# Designing a nanobody against SdhE

The target is SdhE from Pseudomonadota, an assembly factor that helps attach FAD to succinate dehydrogenase.

Target sequence: METSAMAPDKELIDERALSKLKWRCRRGLLENDIFIERFFRRFESNLTVGQGQGLSALMELSDKDLLDLHLERKSLAQVIAGAQVSVDLDRDDVREVLCMLKKPLER

Starting nanobody: DVQLVESGGGLVQPGGSLRLSCAASGFTFGLYDMGWFRQAPGKEREFIGAITGSGGKTYYAVSEKGRFTISRDNSKNTLYLQMNSLRPEDTAVYYCAAAFIGMKISTGGDVEYWGQGTLVTVSS

This is the structural model for those sequences.
Amino acid sequence: METSAMAPDKELIDERALSKLKWRCRRGLLENDIFIERFFRRFESNLTVGQGQGLSALMELSDKDLLDLHLERKSLAQVIAGAQVSVDLDRDDVREVLCMLKKPLER
Amino acid sequence: DVQLVESGGGLVQPGGSLRLSCAASGFTFGLYDMGWFRQAPGKEREFIGAITGSGGKTYYAVSEKGRFTISRDNSKNTLYLQMNSLRPEDTAVYYCAAAFIGMKISTGGDVEYWGQGTLVTVSS
């Protein structure tokens, strides 16, 4: 748990902002859109501002890099090292949301 | 409802400094990229710079030469513009602007909310 300035990031996203976030996260690659849709179905009622920020940062990735993260073909560190994005991905909110996006256990 | 209220404008001598504030309410501040624009008399509105919703990244118009610094405090829902080494050419109405996180605020067309503006006059 972070110890500074976390209260604003812990607030729940309101309904209007949630709708905008869902629209922003639409991709052109079907596999990514499926993962993102599942993420919202599971988490949207309790999504925090910080999680929204982390999700927005991940959406700056190419479809290929996002899919590689999802399929665990690359670690976040590997994507950061090779990424052409200007957004900082070495953040706890990004790591949290990436964990939430990954497939649930299928056993 | 949504409000963006700028303050801190006024008369300042050339070479002086001024800090503008923009108080935000009625929307989820941390999910909006925030920016500053200005409009001098008889000119079109001009982008100054912006800061991401988390506050982790700032960027400035090419014409800006390092005299201005943008910051935000999400715990206070407030955006700031620190202006140093002010010149008469900086005389303008300064506007706070908000765009949903990830939109291209610099064009003005993606700005969702505008403030009413605060006047800065740089003159002896």

The site on SdhE combines helical residues, including Ala17, Lys20, Leu21, Arg24, Val49 and Gln53, with loop residues such as Leu12, Ile13, Asp14 and Arg91. All structures and outcomes here are computed predictions, not laboratory measurements.

Each design mutates the template, the best nanobody so far. Mutated residues belong to the binder, and the residues they contact belong to the target. Numbering is sequential along each chain.

## Thr28Arg, Gly30Met, Ile101Glu

Q: In CDR1, Thr28 hydrogen-bonds to target Asp14, and Gly30's backbone to Gln53. In CDR3, Ile101 rests against Gln53 and Ser56, its backbone bonding to Arg24. What if all three change?

A: Predicted affinity falls sharply, and no reliable complex emerges. Crowding in CDR1 or burying a charge at 101 could be responsible.

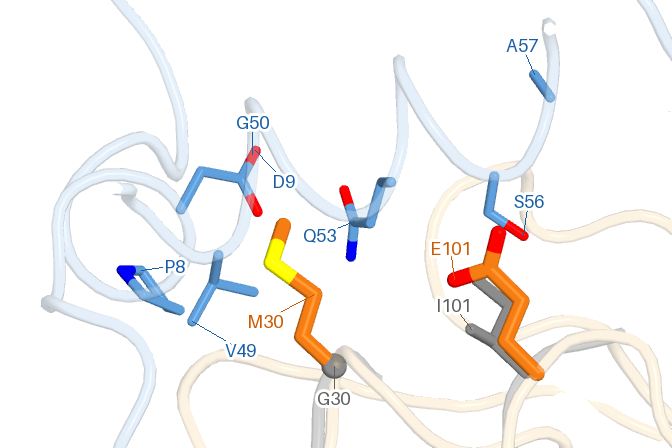
Ile101Glu and Gly30Met overlaid on the template's pose, with old side chains gray, new ones orange, and target residues including Val49, Gln53 and Ser56 blue. The close-ups each come from a single predicted structure, whose polar contacts are dashed; the discussion ignores those that don't recur across predictions.

## Leu31Phe, Ile101Leu

Q: CDR1's Leu31 nestles against target Ile13, Val49 and Gly52, while Ile101 meets Gln53 and Ser56. How do other hydrophobic residues fare?

A: They are predicted to be very harmful. The pose is uncertain, but shape may matter as much as hydrophobicity.

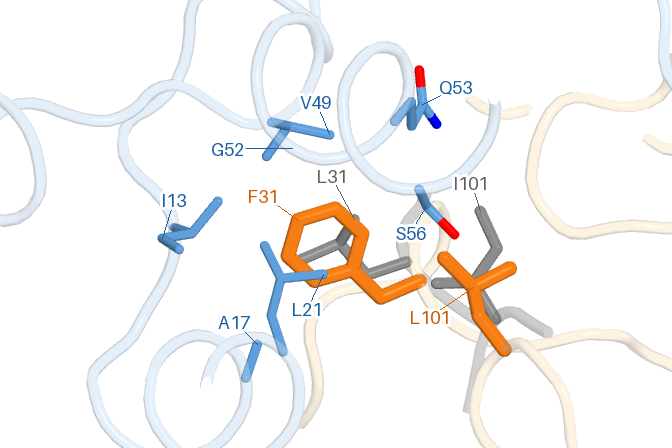
Leu31Phe and Ile101Leu beside target Ile13, Val49 and Gln53.

## Gly53Asn, Phe100Asn

Q: CDR2's Gly53 grazes target Gln53, and CDR3's Phe100 covers Ala17, Lys20 and Leu21. What do two asparagines do?

A: They are predicted to weaken binding greatly, leaving the placement unresolved. A small amide probably cannot replace a ring on this largely nonpolar patch.

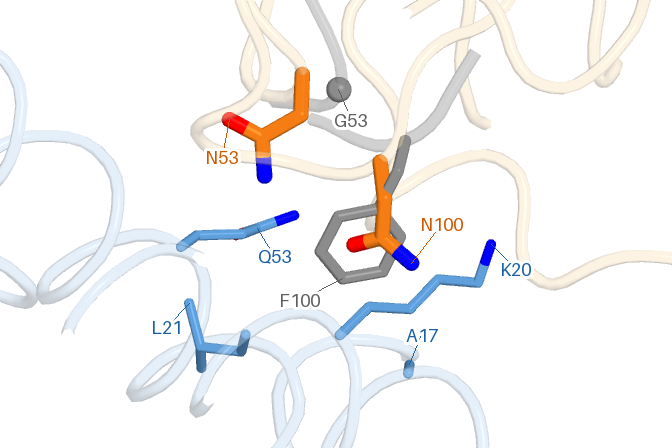
Phe100Asn and Gly53Asn with target Ala17, Lys20, Leu21 and Gln53.

## Leu31His, Phe100Asn

Q: Suppose Leu31, against target Ile13 and Val49, and Phe100, against Ala17 and Leu21, both turn polar. What follows?

A: Predicted affinity falls steeply. There is no dependable pose, plausibly because two hydrophobic anchors disappear together.

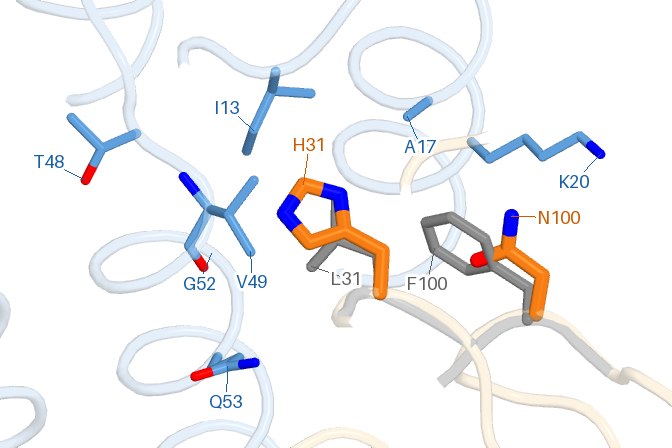
Leu31His and Phe100Asn overlaid on the template's pose near target Ile13, Ala17 and Val49.

## Leu31Glu, Tyr32Asp, Ser54Val

Q: Leu31 touches target Ile13 and Val49, Tyr32 hydrogen-bonds to Lys20, and CDR2's Ser54 brushes Gln53 and Arg91. What about two acids and a valine?

A: The combination is predicted to be very harmful. Its contacts are unknown, though a charge on the nonpolar patch is a likely cost.

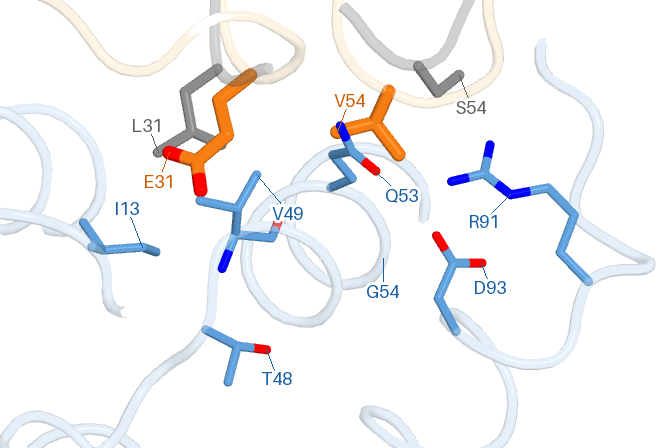
Leu31Glu and Ser54Val overlaid on the template's pose near target Ile13, Val49 and Arg91.

## Ile101Ser, Glu112Arg

Q: Ile101 lies against target Gln53 and Ser56, and CDR3's Glu112 forms a salt bridge with Lys20. What if one shrinks and the other reverses charge?

A: Predicted affinity falls far, with no settled pose. Arginine may repel target Lys20, and serine offers less packing surface.

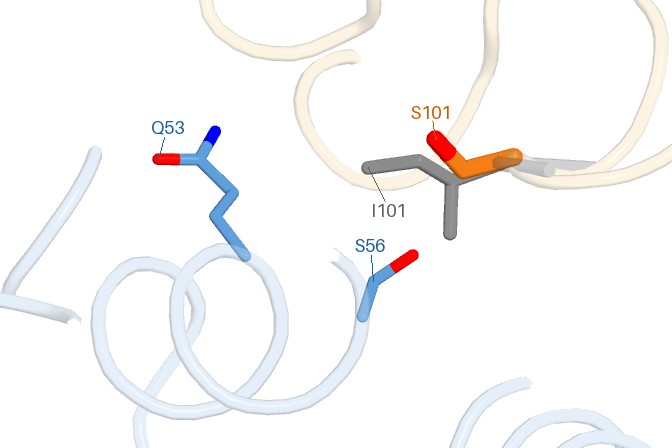
Ile101Ser overlaid on the template's pose beside target Gln53 and Ser56.

## Gly53Asp, Gly102Val

Q: Binder Gly53 skims target Gln53, while CDR3's Gly102 skims Arg24 and Glu60. What happens when they gain side chains?

A: Binding is predicted to weaken severely. The geometry is unclear, but either loop may need glycine's smallness or flexibility.

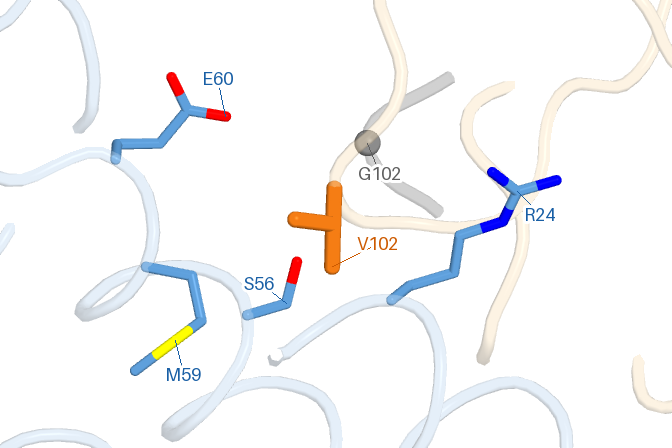
Gly102Val among target Arg24, Ser56, Met59 and Glu60.

## Lys57Leu, Glu112Tyr

Q: CDR2's Lys57 hydrogen-bonds to the backbone of target Ser86, and Glu112 pairs with Lys20. What does removing both charges do?

A: Predicted affinity falls sharply. The nanobody cannot be placed reliably, and losing the salt bridge is one plausible cause.

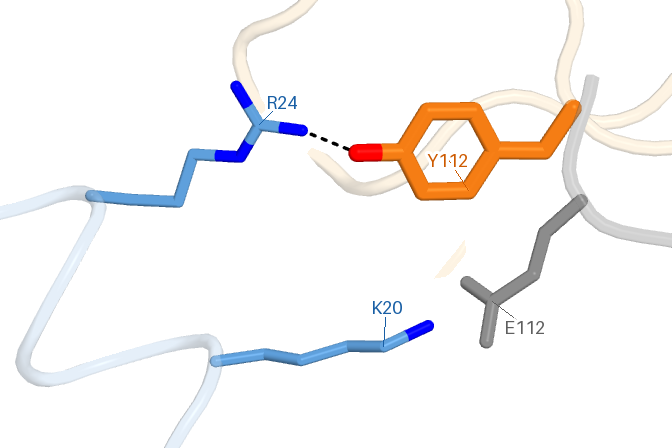
Glu112Tyr near target Lys20 and Arg24.

## Gly30Ser, Phe100Leu

Q: Gly30's backbone bonds to target Gln53, and Phe100 covers Ala17, Lys20 and Leu21. How do serine and leucine compare?

A: Together they are predicted to be very harmful, yielding no trustworthy pose. Leucine may underfill the patch, or serine may distort CDR1.

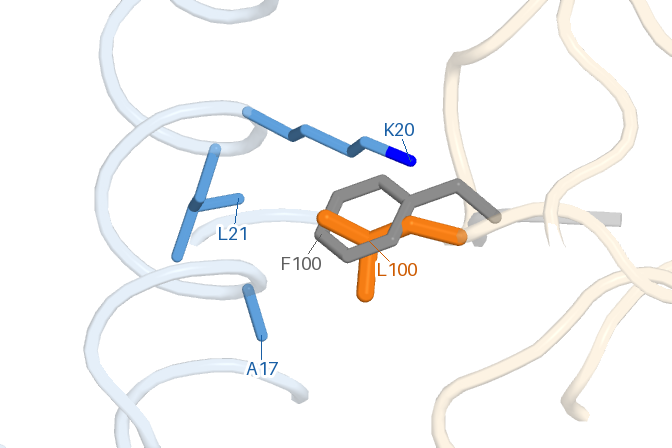
Phe100Leu against target Ala17, Lys20 and Leu21.

## Phe100Leu, Met103Leu, Glu112Asp

Q: Phe100 and Glu112 both contact target Lys20, while Met103 has no steady partner. What comes of these CDR3 mutations, which preserve charge?

A: Predicted affinity falls heavily, and the interface is unresolved. Shorter side chains may reach the target's helix less well.

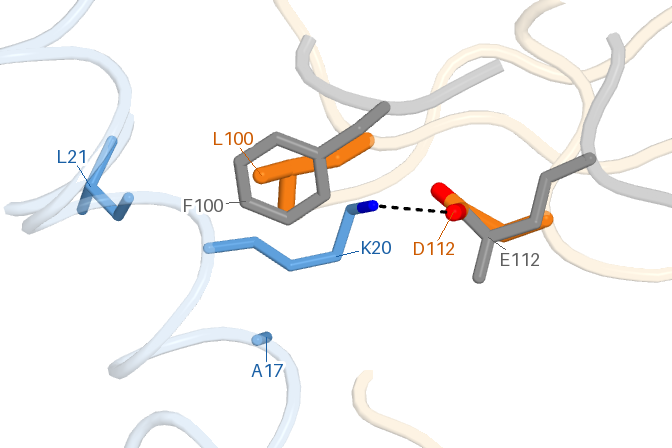
Phe100Leu and Glu112Asp with target Ala17, Lys20 and Leu21.

## Ser54Gly, Lys57Asn, Phe100Trp

Q: Ser54 brushes target Gln53 and Arg91, Lys57 bonds to Ser86, and Phe100 covers Ala17, Lys20 and Leu21. What if two shrink and the ring grows?

A: Predicted affinity rises, and this design becomes the template. Trp100 keeps the old ring's partners and adds target Arg24, although binder Ile101 loses its backbone bond there. Gly54 and Asn57 make only glancing contact, and binder Ser75 now meets target Pro8. The broader ring probably covers the long lysine and arginine side chains better, but its contribution is not isolated.

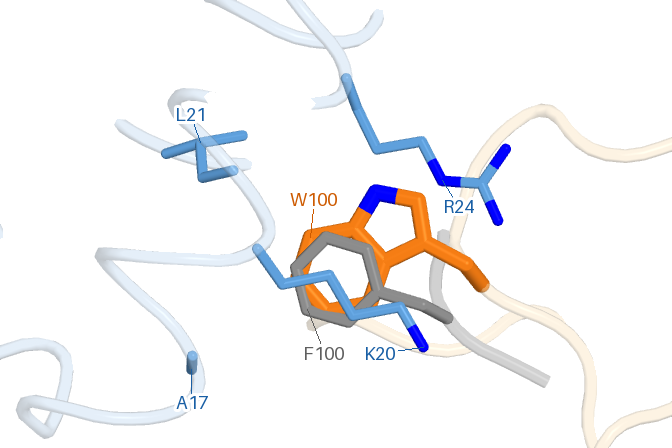
Phe100Trp against target Ala17, Lys20, Leu21 and Arg24.

## Thr28Tyr, Trp100Tyr, Met103Tyr

Q: In this template, Thr28 bonds to target Asp14, and both Trp100 and Met103 lean on Arg24. What do three tyrosines do?

A: They are predicted to weaken binding greatly, with no clear pose. Tyrosine may cover too little at 100 or crowd the other positions.

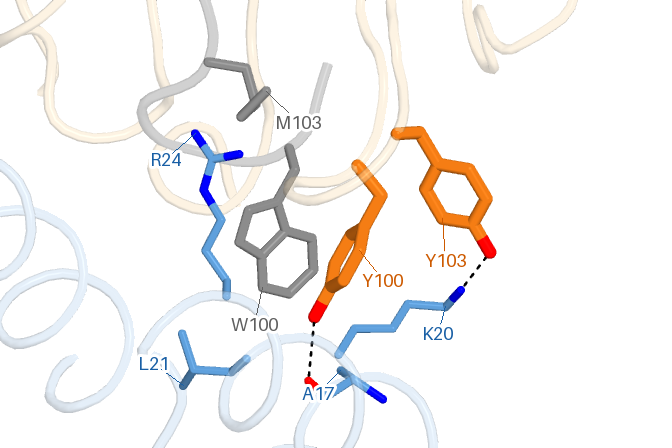
Trp100Tyr and Met103Tyr near target Lys20, Leu21 and Arg24.

## Trp100Leu, Met103Leu, Glu112Asp

Q: Trp100 spans the target's helix from Ala17 to Arg24, Met103 touches Arg24, and Glu112 pairs with Lys20. How do two leucines and aspartate fare here?

A: Predicted affinity falls steeply. Contacts cannot be assigned, but losing the ring's broad surface probably contributes.

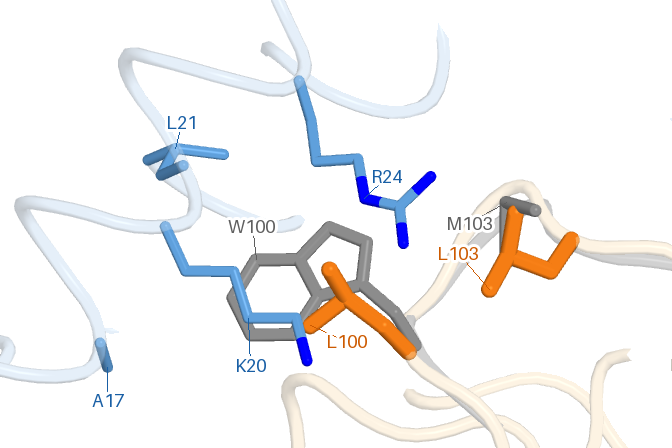
Trp100Leu and Met103Leu overlaid on the template's pose near target Lys20, Leu21 and Arg24.

## Ala99Val, Glu112Asp

Q: CDR3's Ala99 makes no lasting target contact, and Glu112 bridges to Lys20. What do two conservative mutations do?

A: They are predicted to be very harmful. Asp112 keeps the salt bridge, Val99 still has no steady partner, and binder Leu31 loses target Val49. These contacts do not explain so large an effect.

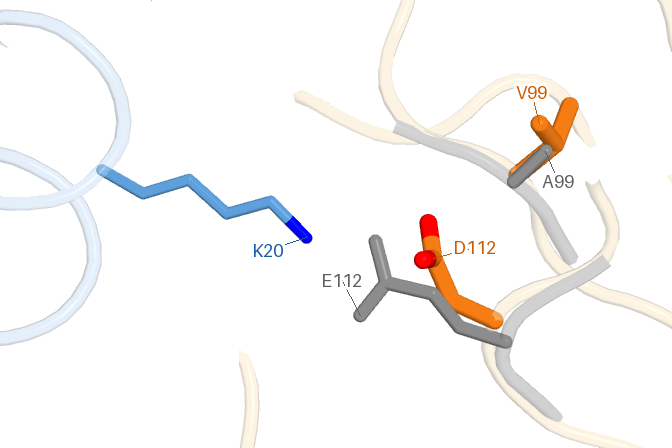
Glu112Asp and Ala99Val with target Lys20.

## Leu31Met, Tyr32Arg, Ile101Asn

Q: Leu31 sits against target Ile13, Val49 and Gly52, Tyr32 bonds to Lys20, and Ile101 meets Gln53 and Ser56. What follows from replacing them?

A: Predicted affinity falls a long way, and the pose is uncertain. Arginine may repel target Lys20, while the other mutations may loosen packing.

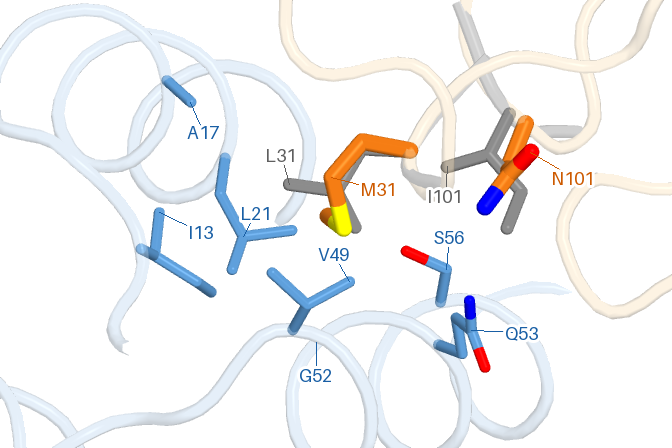
Leu31Met and Ile101Asn overlaid on the template's pose near target Ile13, Val49 and Gln53.

## Thr28Ala, Ile101Leu

Q: Thr28 bonds to target Asp14, and Ile101 rests on Gln53 and Ser56. What if one loses its hydroxyl and the other shifts its branch?

A: Binding is predicted to weaken greatly. Leu101 keeps both partners, but Ala28 merely grazes target Ala17. The missing hydrogen bond is a likely cause, though leucine's shape may also count.

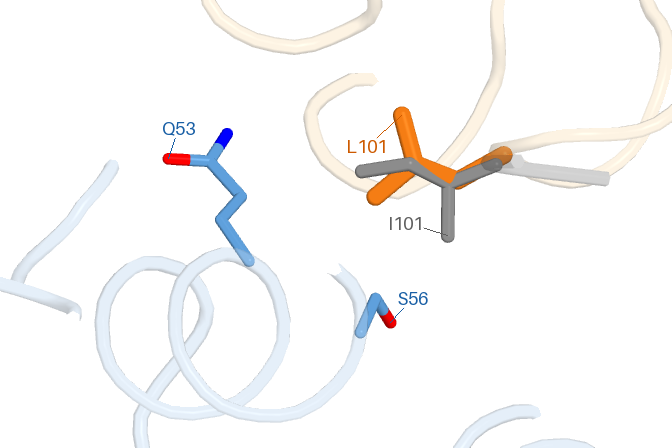
Ile101Leu beside target Gln53 and Ser56.

## Thr28Asn, Gly54His

Q: Thr28 bonds to target Asp14, while Gly54 only brushes Gln53. What do larger polar residues do?

A: They are predicted to strengthen binding, and both join the template. Asn28 hydrogen-bonds to the target backbone at Leu12 and Asp14 and touches Ile13 and Val49, while His54 lies against Gln53 and Arg91. Target Gln53 also gains packing from binder Leu31 and a backbone bond from binder Gly53, whereas binder Tyr32 loses its bond to Lys20. The amide probably suits the exposed loop backbone, and histidine may fill empty space; either could drive the gain.

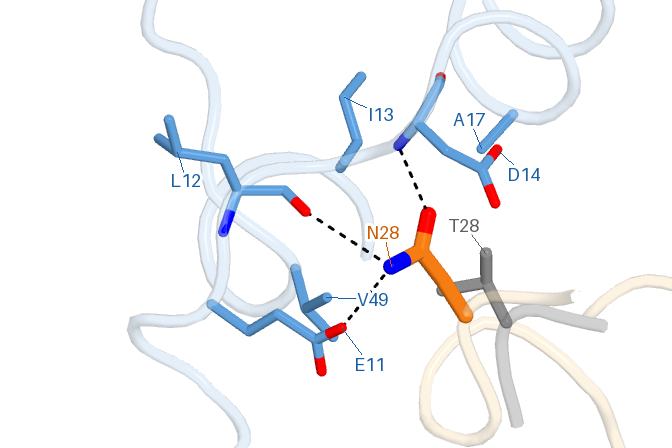
Thr28Asn among target Leu12, Ile13, Asp14 and Val49.

## Trp100Gln, Met103Trp

Q: Trp100 covers target Ala17, Lys20, Leu21 and Arg24, and Met103 touches Arg24. What if the tryptophan moves along CDR3?

A: Predicted affinity falls sharply, without a credible pose. A ring at 103 probably cannot replace the coverage lost at 100.

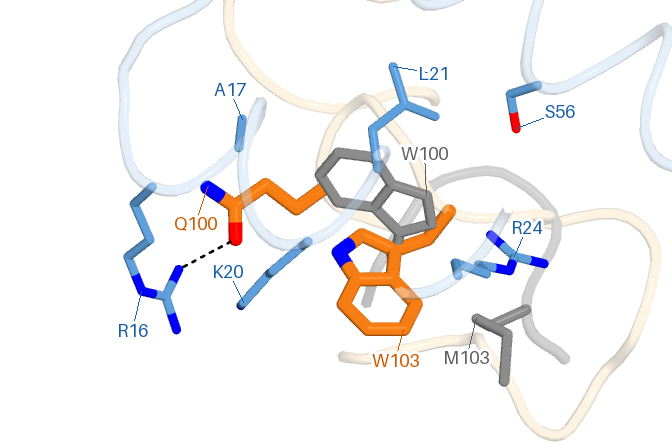
Trp100Gln and Met103Trp near target Ala17, Lys20, Leu21 and Arg24.

## What SdhE wants from a binder

The best design carries Thr28Asn, Ser54His, Lys57Asn and Phe100Trp. Its interface is confidently modelled, and its predicted affinity is far above that of the starting nanobody.

Final sequence: DVQLVESGGGLVQPGGSLRLSCAASGFNFGLYDMGWFRQAPGKEREFIGAITGHGGNTYYAVSEKGRFTISRDNSKNTLYLQMNSLRPEDTAVYYCAAAWIGMKISTGGDVEYWGQGTLVTVSS

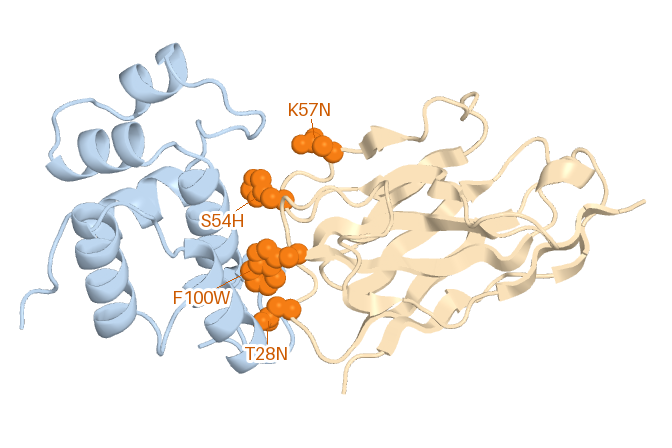
The final complex, with the target pale blue, the binder pale orange and the mutated side chains as orange spheres.

The predictions favor a broad aromatic ring at binder position 100, with tryptophan covering target Ala17, Lys20, Leu21 and Arg24. Alongside it, binder Met103 rests on Arg24 and binder Glu112 pairs with Lys20. They also favor asparagine at 28 to bond with the target's loop backbone, leucine at 31 against target Ile13, and histidine at 54 and isoleucine at 101 around target Gln53, which bonds to the backbones of binder Gly30 and Gly53.

The predictions disfavor smaller residues at 100, polar or reshaped side chains at 31 and 101, replacing Glu112, and adding side chains at 30, 53 or 102. Because every design changes several residues together, these preferences are inferences about individual positions.